# Editing a minibinder against a Sphingomonadaceae thioesterase

Target thioesterase: MGLKDDPARLLRDRYPMRFTTRILYSDMDAFRHLNNGATGRYLEEGRADLNMTVFGEDCMIDPPGGLQLLFATVTIDFIKQAHYPGTVEIATGLTRIGGSSYIIAQAAFQHDVCFALGEAVMVKAIDGRPKALTDDEKARMEGLSIG

Starting binder: PKISRKELRQGDLTLIVEVEVPDPDTVILTGRHGSRSETFRQPASEMIEGGDPGEPLLMYLRSLVEDGRIDFRDFPDDALRALVEQFDLDEILN

Modelled complex:
């Protein structure tokens, strides 16, 4: 069962966060399509934006107090091809808020057509051990849920 | 449905790679190190269209290592190429 089997995942307006990037020439494969690894890098940027919104901008570079935001799994469903030249919009939001884990859901668009879906299971850890999300963190996450 | 799993060791580091074809139209590539994994689900045509399905698999493996999405140390490119050669991709993909 793929991520696209939930049709709500394909709807840009369901996602609270957006990020747009230009496709780089170096991101093409030999067939002049956006390579799958480049799509992965764009999705990762969207996850970084969400993490910084919840945990503060230092969480990605110089995390305080031994904080680690670790992915357990990342899945990308490639639906269609995207093409150079052009831009990609990454839509990002949350589908689940757990005790120490959260699930980020994402969609990638070119010209209003969804070409890939992503899902990442994230774990908050302190010094390598899972640590409960605080009430403030959960509150910020509720504002980032897919609607 | 077909699945093939290979392992690459470099010192204390281990990368487990799976290529799965759950149906004729779909290929699933999974790379795992420890408790972390990254999975690409893609149309089988993306593996086949260039004539050498080893190339898209190699590009996937490079993305795991070079982009840092899986917390790996340096796996040299020749090791990734050798790992790709261990798969019988023509048989898996029909």
């Amino acid at each position: 069962m793929g991520l696209k089997d939930d049709p709500a995942r394909l709807l840009r307006d369901r996602y609270p966060m957006r990020f747009t990037t230009r496709i780089l020439y170096s991101d093409m494969d030999a067939f002049r399509h956006l390579n799958n690894g480049a799509t992965g890098r764009y999705l990762e940027e969207g996850r970084a934006d969400l993490n910084m919104t919840v945990f503060g901008e230092d969480c990605m570079i110089d995390p305080p107090g031994g904080l680690q935001l670790l992915f357990a799994t990342v899945t990308i469903d490639f639906i269609k091809q995207a093409h150079y030249p052009g831009t990609v919009e990454i839509a990002t939001g949350l589908t689940r808020i757990g005790g120490s884990s959260y699930i980020i859901a994402q969609a990638a668009f070119q010209h209003d057509v969804c070409f890939a879906l992503g899902e990442a299971v994230m774990v908050k850890a302190i010094d390598g051990r899972p640590k409960a999300l605080t009430d403030d963190e959960k509150a910020r996450m509720e504002g980032l849920s897919i609607g | 449905p077909k699945i093939s799993r290979k392992e690459l060791r470099q010192g204390d580091l281990t990368l487990i790679v799976e290529v799965e074809v759950p149906d004729p139209d779909t290929v699933i590539l999974t790379g795992r190190h420890g408790s972390r994994s990254e999975t690409f689900r893609q149309p089988a045509s993306e593996m086949i269209e260039g004539g050498d399905p080893g190339e898209p698999l190699l590009m996937y493996l490079r993305s795991l290592v070079e982009d840092g999405r899986i917390d790996f140390r340096d796996f040299p490119d020749d090791a990734l190429r050798a790992l790709v050669e261990q798969f019988d991709l023509d048989e898996i993909l029909n």

Every structure and binding outcome described here is a computational prediction, not a measurement.

## Mutant 1: Lys38 and Ser69

Is binding worse or better with lysine in place of the binder's Glu38 and serine in place of its Arg69?

Result: Neither; predicted binding is about unchanged. Lys38 rests against target Val74 as the glutamate did. Arg69 only grazed the target, and Ser69 lies against target Phe71. The salt bridge to target Arg41 passes from binder Asp67 to Glu66. The starting design remains the current lead.

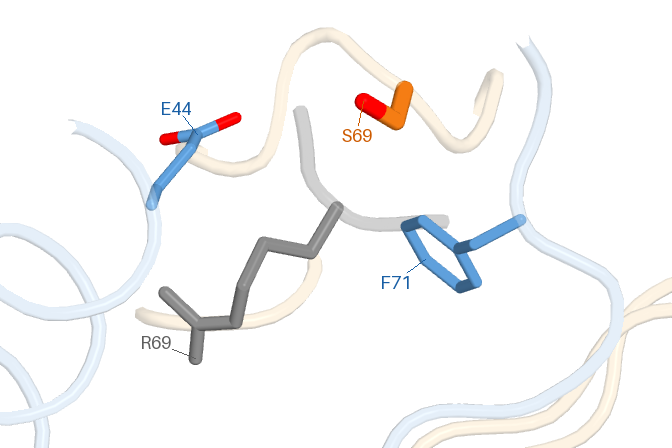
Serine (orange) in place of Arg69 (gray) near target Glu44 and Phe71 (blue), with the old binder overlaid on the new pose. Each close-up shows one of several predicted models, with close polar atoms joined by dashes; the text goes by what most predictions agree on, which may be fewer bonds.

## Mutant 2: Tyr21 and Leu70

Is tyrosine in place of Val21, with leucine in place of Ile70, harmful or helpful?

Result: Very harmful, the prediction suggests. No reliable bound arrangement emerges. Val21 had no consistent target contact and Ile70 only brushed target Phe71, so the damage may lie in the binder's own fold.

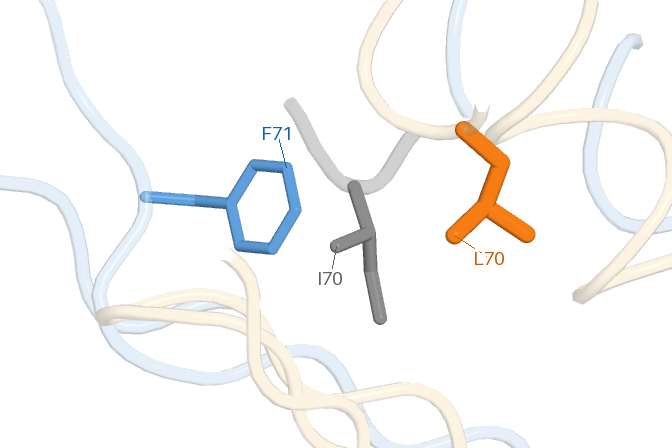
Leucine in place of Ile70 near target Phe71, overlaid on the earlier pose.

## Mutant 3: Thr36 and Tyr39

Would threonine in place of Arg36 and tyrosine in place of Thr39 make the binder bind differently from the current lead?

Result: Yes, far more weakly, as modelled. Thr36 keeps the contact with target Phe71 and adds a hydrogen bond to its backbone. Tyr39 retains the backbone hydrogen bonds to target Val74 and Ile76, and touches target Thr73 as well as Thr75. These contacts do not explain the drop.

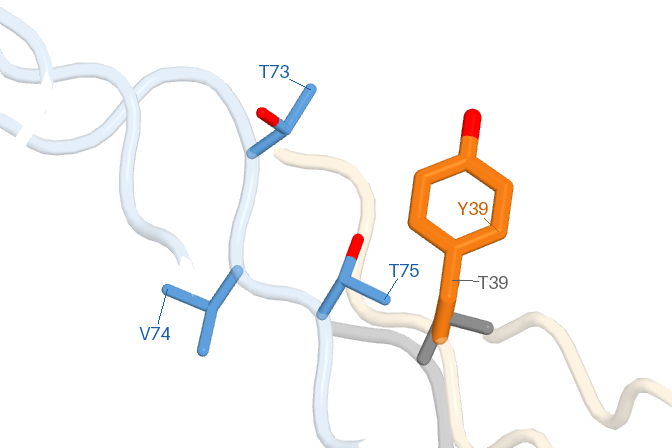
Tyrosine in place of Thr39, with target Thr73, Val74 and Thr75.

## Mutant 4: Ile38 and Arg46

Is binding worse or better with isoleucine in place of Glu38 and arginine in place of Glu46?

Result: Better, by prediction. On the binder's fourth strand, position 38 shifts from target Val74 to Phe71, a suitable nonpolar partner for isoleucine. In the first helix, Arg46 keeps the glutamate's hydrogen bond to target Asn36, and its longer side chain also reaches target Phe78 and hydrogen-bonds to the backbone of Lys80. Either edit could account for the gain, which comes although binder Arg41 loses its salt bridge to target Asp77. Both carry forward in the current lead.

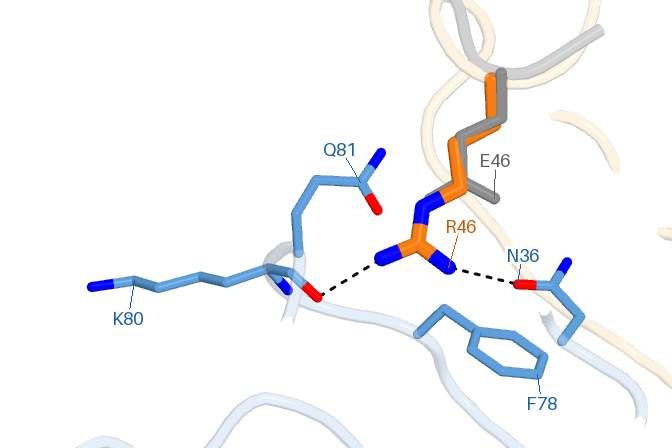
Arginine in place of Glu46, with target Asn36, Phe78, Lys80 and Gln81.

## Mutant 5: Arg38 and Lys69

Is arginine in place of Ile38, with lysine in place of Arg69, harmful or helpful?

Result: Very harmful to predicted binding. Both positions lose contact with target Phe71, though Lys69 preserves the binder loop's salt bridge to target Glu44. Arg38 lies against target Val74 and near Arg47, where like charges may repel.

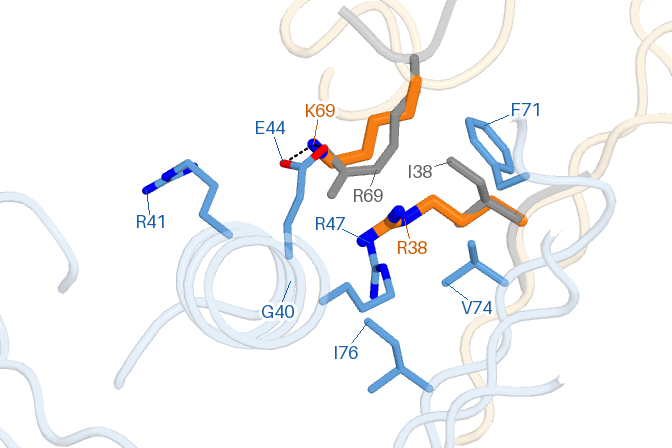
Arginine in place of Ile38 and lysine in place of Arg69, with target Glu44, Arg47, Phe71 and Val74.

## Mutant 6: Phe46 and Arg63

Would phenylalanine in place of Arg46 and arginine in place of Ser63 change binding?

Result: Yes, it is predicted to weaken. Phe46 touches target Phe78, Lys80 and Gln81, but its ring cannot supply arginine's hydrogen bonds. Ser63, in the binder's second helix, only skimmed target Gly37; Arg63 presses against it and against the similarly charged target Arg41. Either edit could be costly.

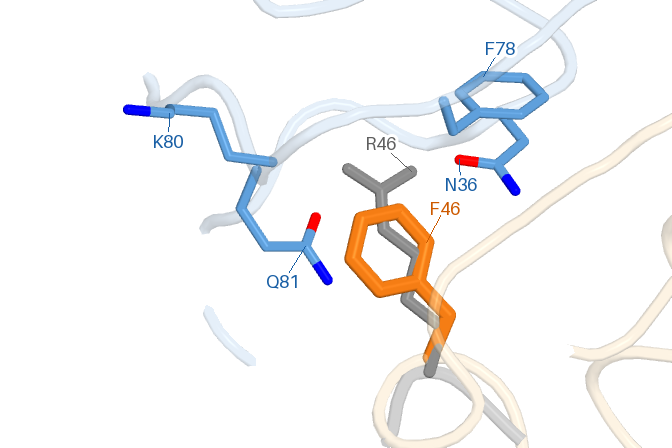
Phenylalanine in place of Arg46, with target Asn36, Phe78, Lys80 and Gln81.

## Mutant 7: Val37 and Leu40

Is binding worse or better with valine in place of Ser37 and leucine in place of Phe40?

Result: Far worse, as computed. Val37 keeps the backbone hydrogen bonds to target Ala72 and Val74. Leu40 still meets target Ile76 and Phe78 but no longer reaches Asn36. The aromatic ring may fill this site better, although valine could share the blame.

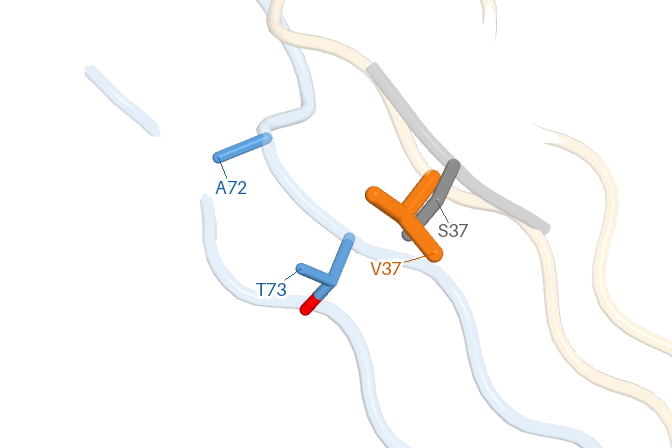
Valine in place of Ser37, with target Ala72 and Thr73.

## Mutant 8: Lys41 and Ala63

Is lysine in place of the binder's Arg41, with alanine in place of Ser63, harmful or helpful?

Result: Harmful, the model suggests. Lys41 maintains the backbone bonds to target Ile76 and Phe78 and the contact with Asp77, but misses target Gly2. Ala63 loses serine's faint touch on target Gly37, and binder Asp67 stops packing against target Arg41. Sparser packing may explain the decline.

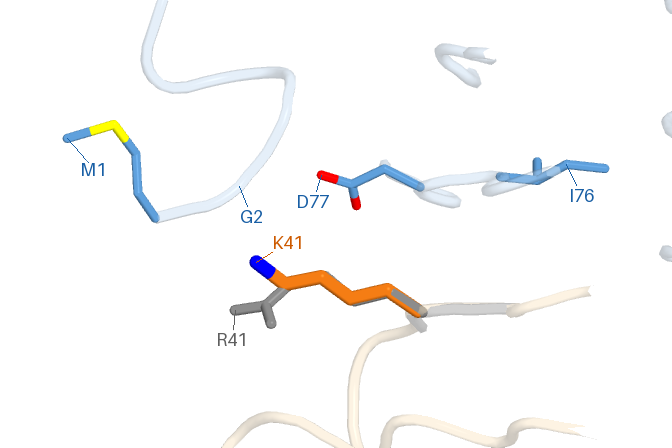
Lysine in place of binder Arg41, with target Met1, Gly2, Ile76 and Asp77.

## Mutant 9: Met37 and Asp39

Would methionine in place of Ser37 and aspartate in place of Thr39 make the binder bind any differently?

Result: Yes, far more weakly, by prediction. The binder cannot be placed with confidence. In the current lead, these positions pair through their backbones with target Ala72, Val74 and Ile76. Bulk at 37, or aspartate's poor fit to strand structure at 39, may upset that pairing.

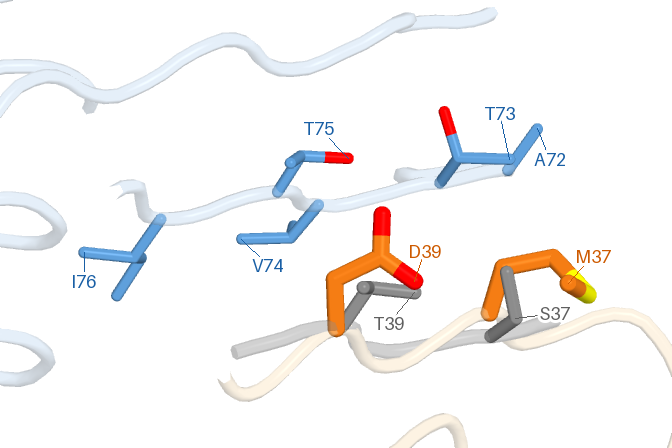
Methionine in place of Ser37 and aspartate in place of Thr39, overlaid on the earlier pose beside target Ala72 through Ile76.

## Mutant 10: Tyr37 and Leu38

Is binding worse or better with tyrosine in place of Ser37 and leucine in place of Ile38?

Result: Far worse, as modelled. Tyr37 keeps the backbone pairing and adds contact with target Thr73, while position 38 moves from target Phe71 to Val74. Binder Asp67 loses its packing and salt bridge with target Arg41. Position 37 may need a small side chain, though no mutant tests it alone.

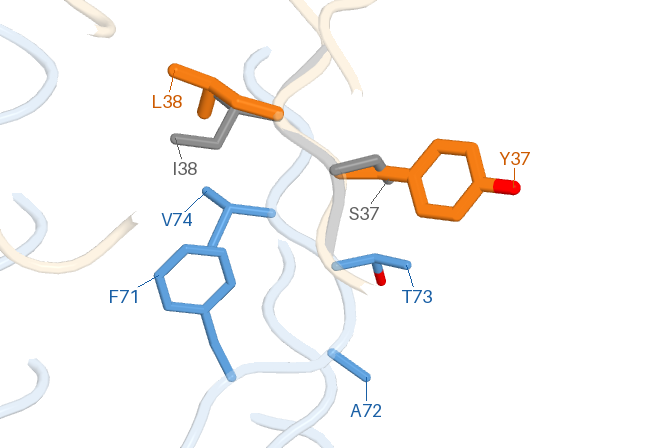
Tyrosine in place of Ser37 and leucine in place of Ile38, with target Phe71 through Val74.

## Mutant 11: Met38 and Leu67

Is methionine in place of Ile38, with leucine in place of Asp67, harmful or helpful?

Result: Helpful, the prediction suggests. Flexible, nonpolar Met38 settles against target Val74 instead of Phe71. In the second helix, Leu67 gives up aspartate's salt bridge but covers target Gly40 as well as Arg41, and binder Glu66 takes over the bridge. Glycine leaves an open patch on the target helix that plausibly suits leucine, but the two edits' effects cannot be separated. Both join Arg46 in the current lead.

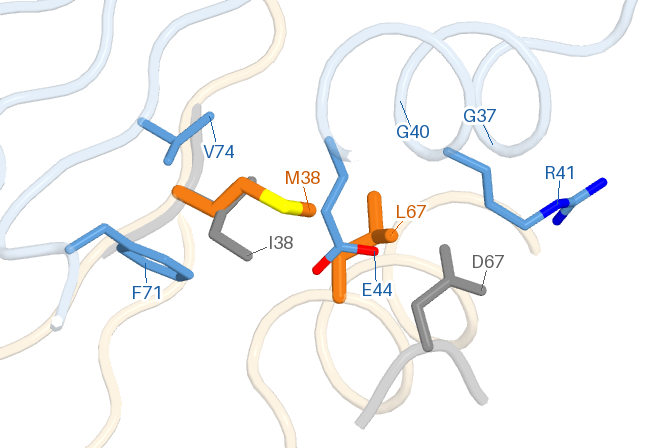
Methionine in place of Ile38 and leucine in place of Asp67, with target Gly40, Arg41, Phe71 and Val74.

## Mutant 12: Asp36 and Tyr43

Would aspartate in place of Arg36 and tyrosine in place of Pro43 alter binding relative to the current lead?

Result: Yes, it is expected to be much weaker. No dependable complex is found. Arg36 lay against target Phe71 and hydrogen-bonded to its backbone, a role a short, acidic side chain may not fill. Pro43 scarcely met target Phe78 and Ile79, but its rigid ring may shape the end of the binder's strand.

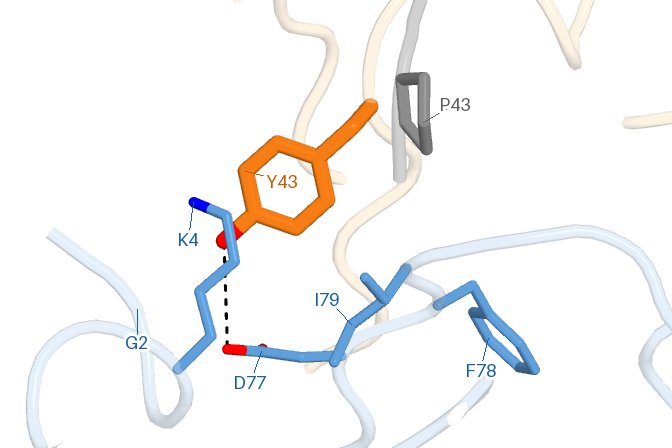
Tyrosine in place of Pro43, with target Asp77, Phe78 and Ile79.

## Mutant 13: Val41 and Trp66

Is binding worse or better with valine in place of the binder's Arg41 and tryptophan in place of Glu66?

Result: Worse, by prediction. Val41 keeps the backbone pairing and touches target Asp77 but, like lysine, falls short of target Gly2. Trp66 leans on target Arg41 without glutamate's salt bridge. Lost reach, lost charge pairing or both may be responsible.

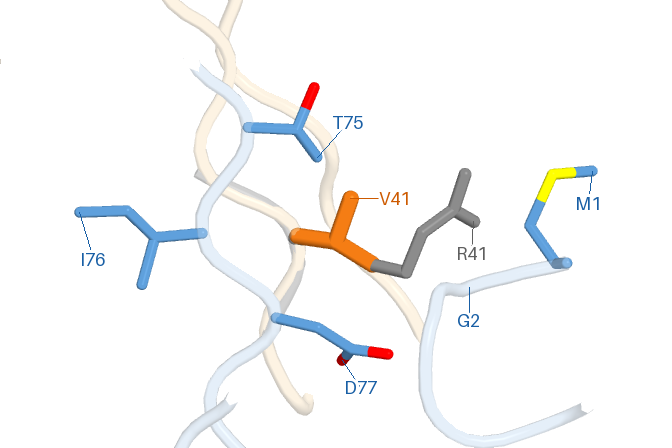
Valine in place of binder Arg41, with target Gly2, Ile76 and Asp77.

## Mutant 14: Asn39 and Leu46

Is asparagine in place of Thr39, with leucine in place of Arg46, harmful or helpful?

Result: Harmful, as computed. Asn39 retains threonine's contacts and adds a hydrogen bond to target Thr75. Leu46 touches target Gln81 but abandons Asn36, Phe78 and Lys80. As with phenylalanine, the missing hydrogen bonds at 46 are a plausible cause.

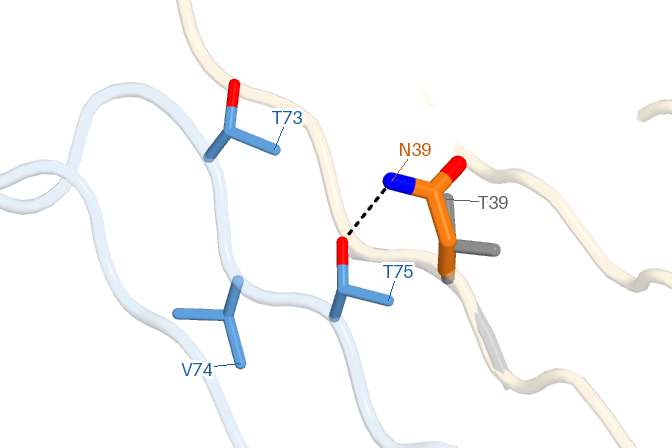
Asparagine in place of Thr39, with target Thr73, Val74 and Thr75.

## Mutant 15: Phe36 and Tyr43

Would phenylalanine in place of Arg36 and tyrosine in place of Pro43 leave the binder binding any differently?

Result: Yes, far more weakly, the model predicts. It offers no trustworthy placement of the binder. Phenylalanine's side chain cannot reproduce arginine's hydrogen bond to target Phe71. However, mutant 12 also carries Tyr43 and fares similarly, so that edit could explain both.

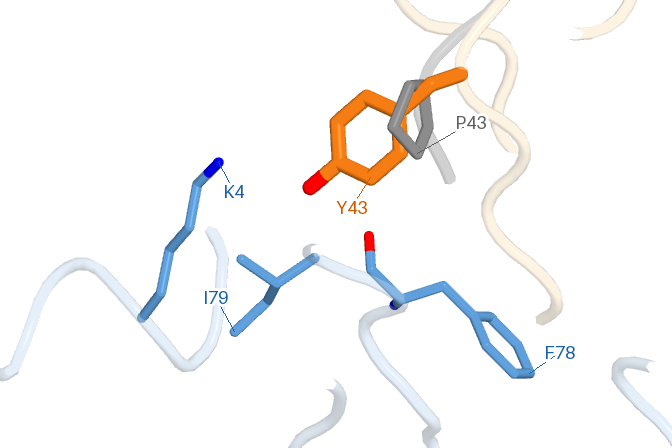
Tyrosine in place of Pro43, overlaid on the earlier pose near target Lys4, Phe78 and Ile79.

## The final design and what the target wants

The best design is mutant 11, with methionine in place of the starting Glu38, arginine in place of Glu46 and leucine in place of Asp67. Its predicted binding is far better than the start's, and its interface is modelled with confidence.

Final binder: PKISRKELRQGDLTLIVEVEVPDPDTVILTGRHGSRSMTFRQPASRMIEGGDPGEPLLMYLRSLVELGRIDFRDFPDDALRALVEQFDLDEILN

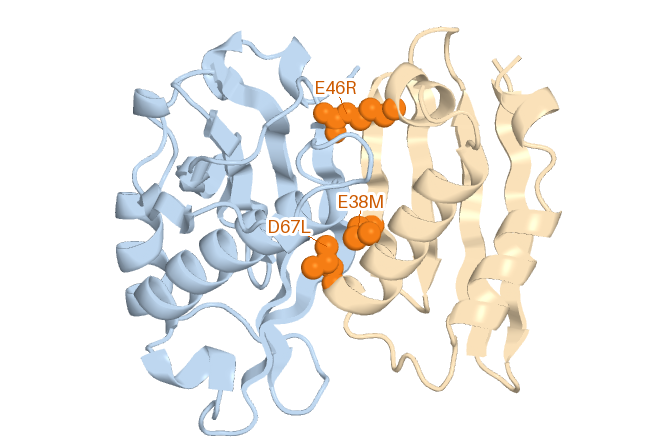
The final complex, with the target pale blue, the binder pale orange and side chains that differ from the start as orange spheres.

The predictions favor a binder strand whose positions 37, 39 and 41 pair, backbone to backbone, with target Ala72, Val74, Ile76 and Phe78. Because edits come in pairs, side-chain preferences are inferences. Along this binder strand, they point to arginine at 36 against target Phe71, small serine at 37, nonpolar methionine at 38, threonine at 39, aromatic phenylalanine at 40 and an arginine at 41 long enough to reach target Gly2.

Binder Gln42 and Arg46 both hydrogen-bond to target Asn36 and lie against Phe78, and position 46 appears to need a long hydrogen-bond donor. Facing the target's helix, the favored binder has nonpolar Leu67 over target Gly40, Glu66 paired with target Arg41, and Arg69 paired with target Glu44.

The predictions argue against bulk at binder position 37, nonpolar residues at 46, added positive charge at 38 or 63 beside the target's arginines, and replacing Arg36 and Pro43 together. Even binder residues with little target contact, such as Val21 and Ile70, call for caution.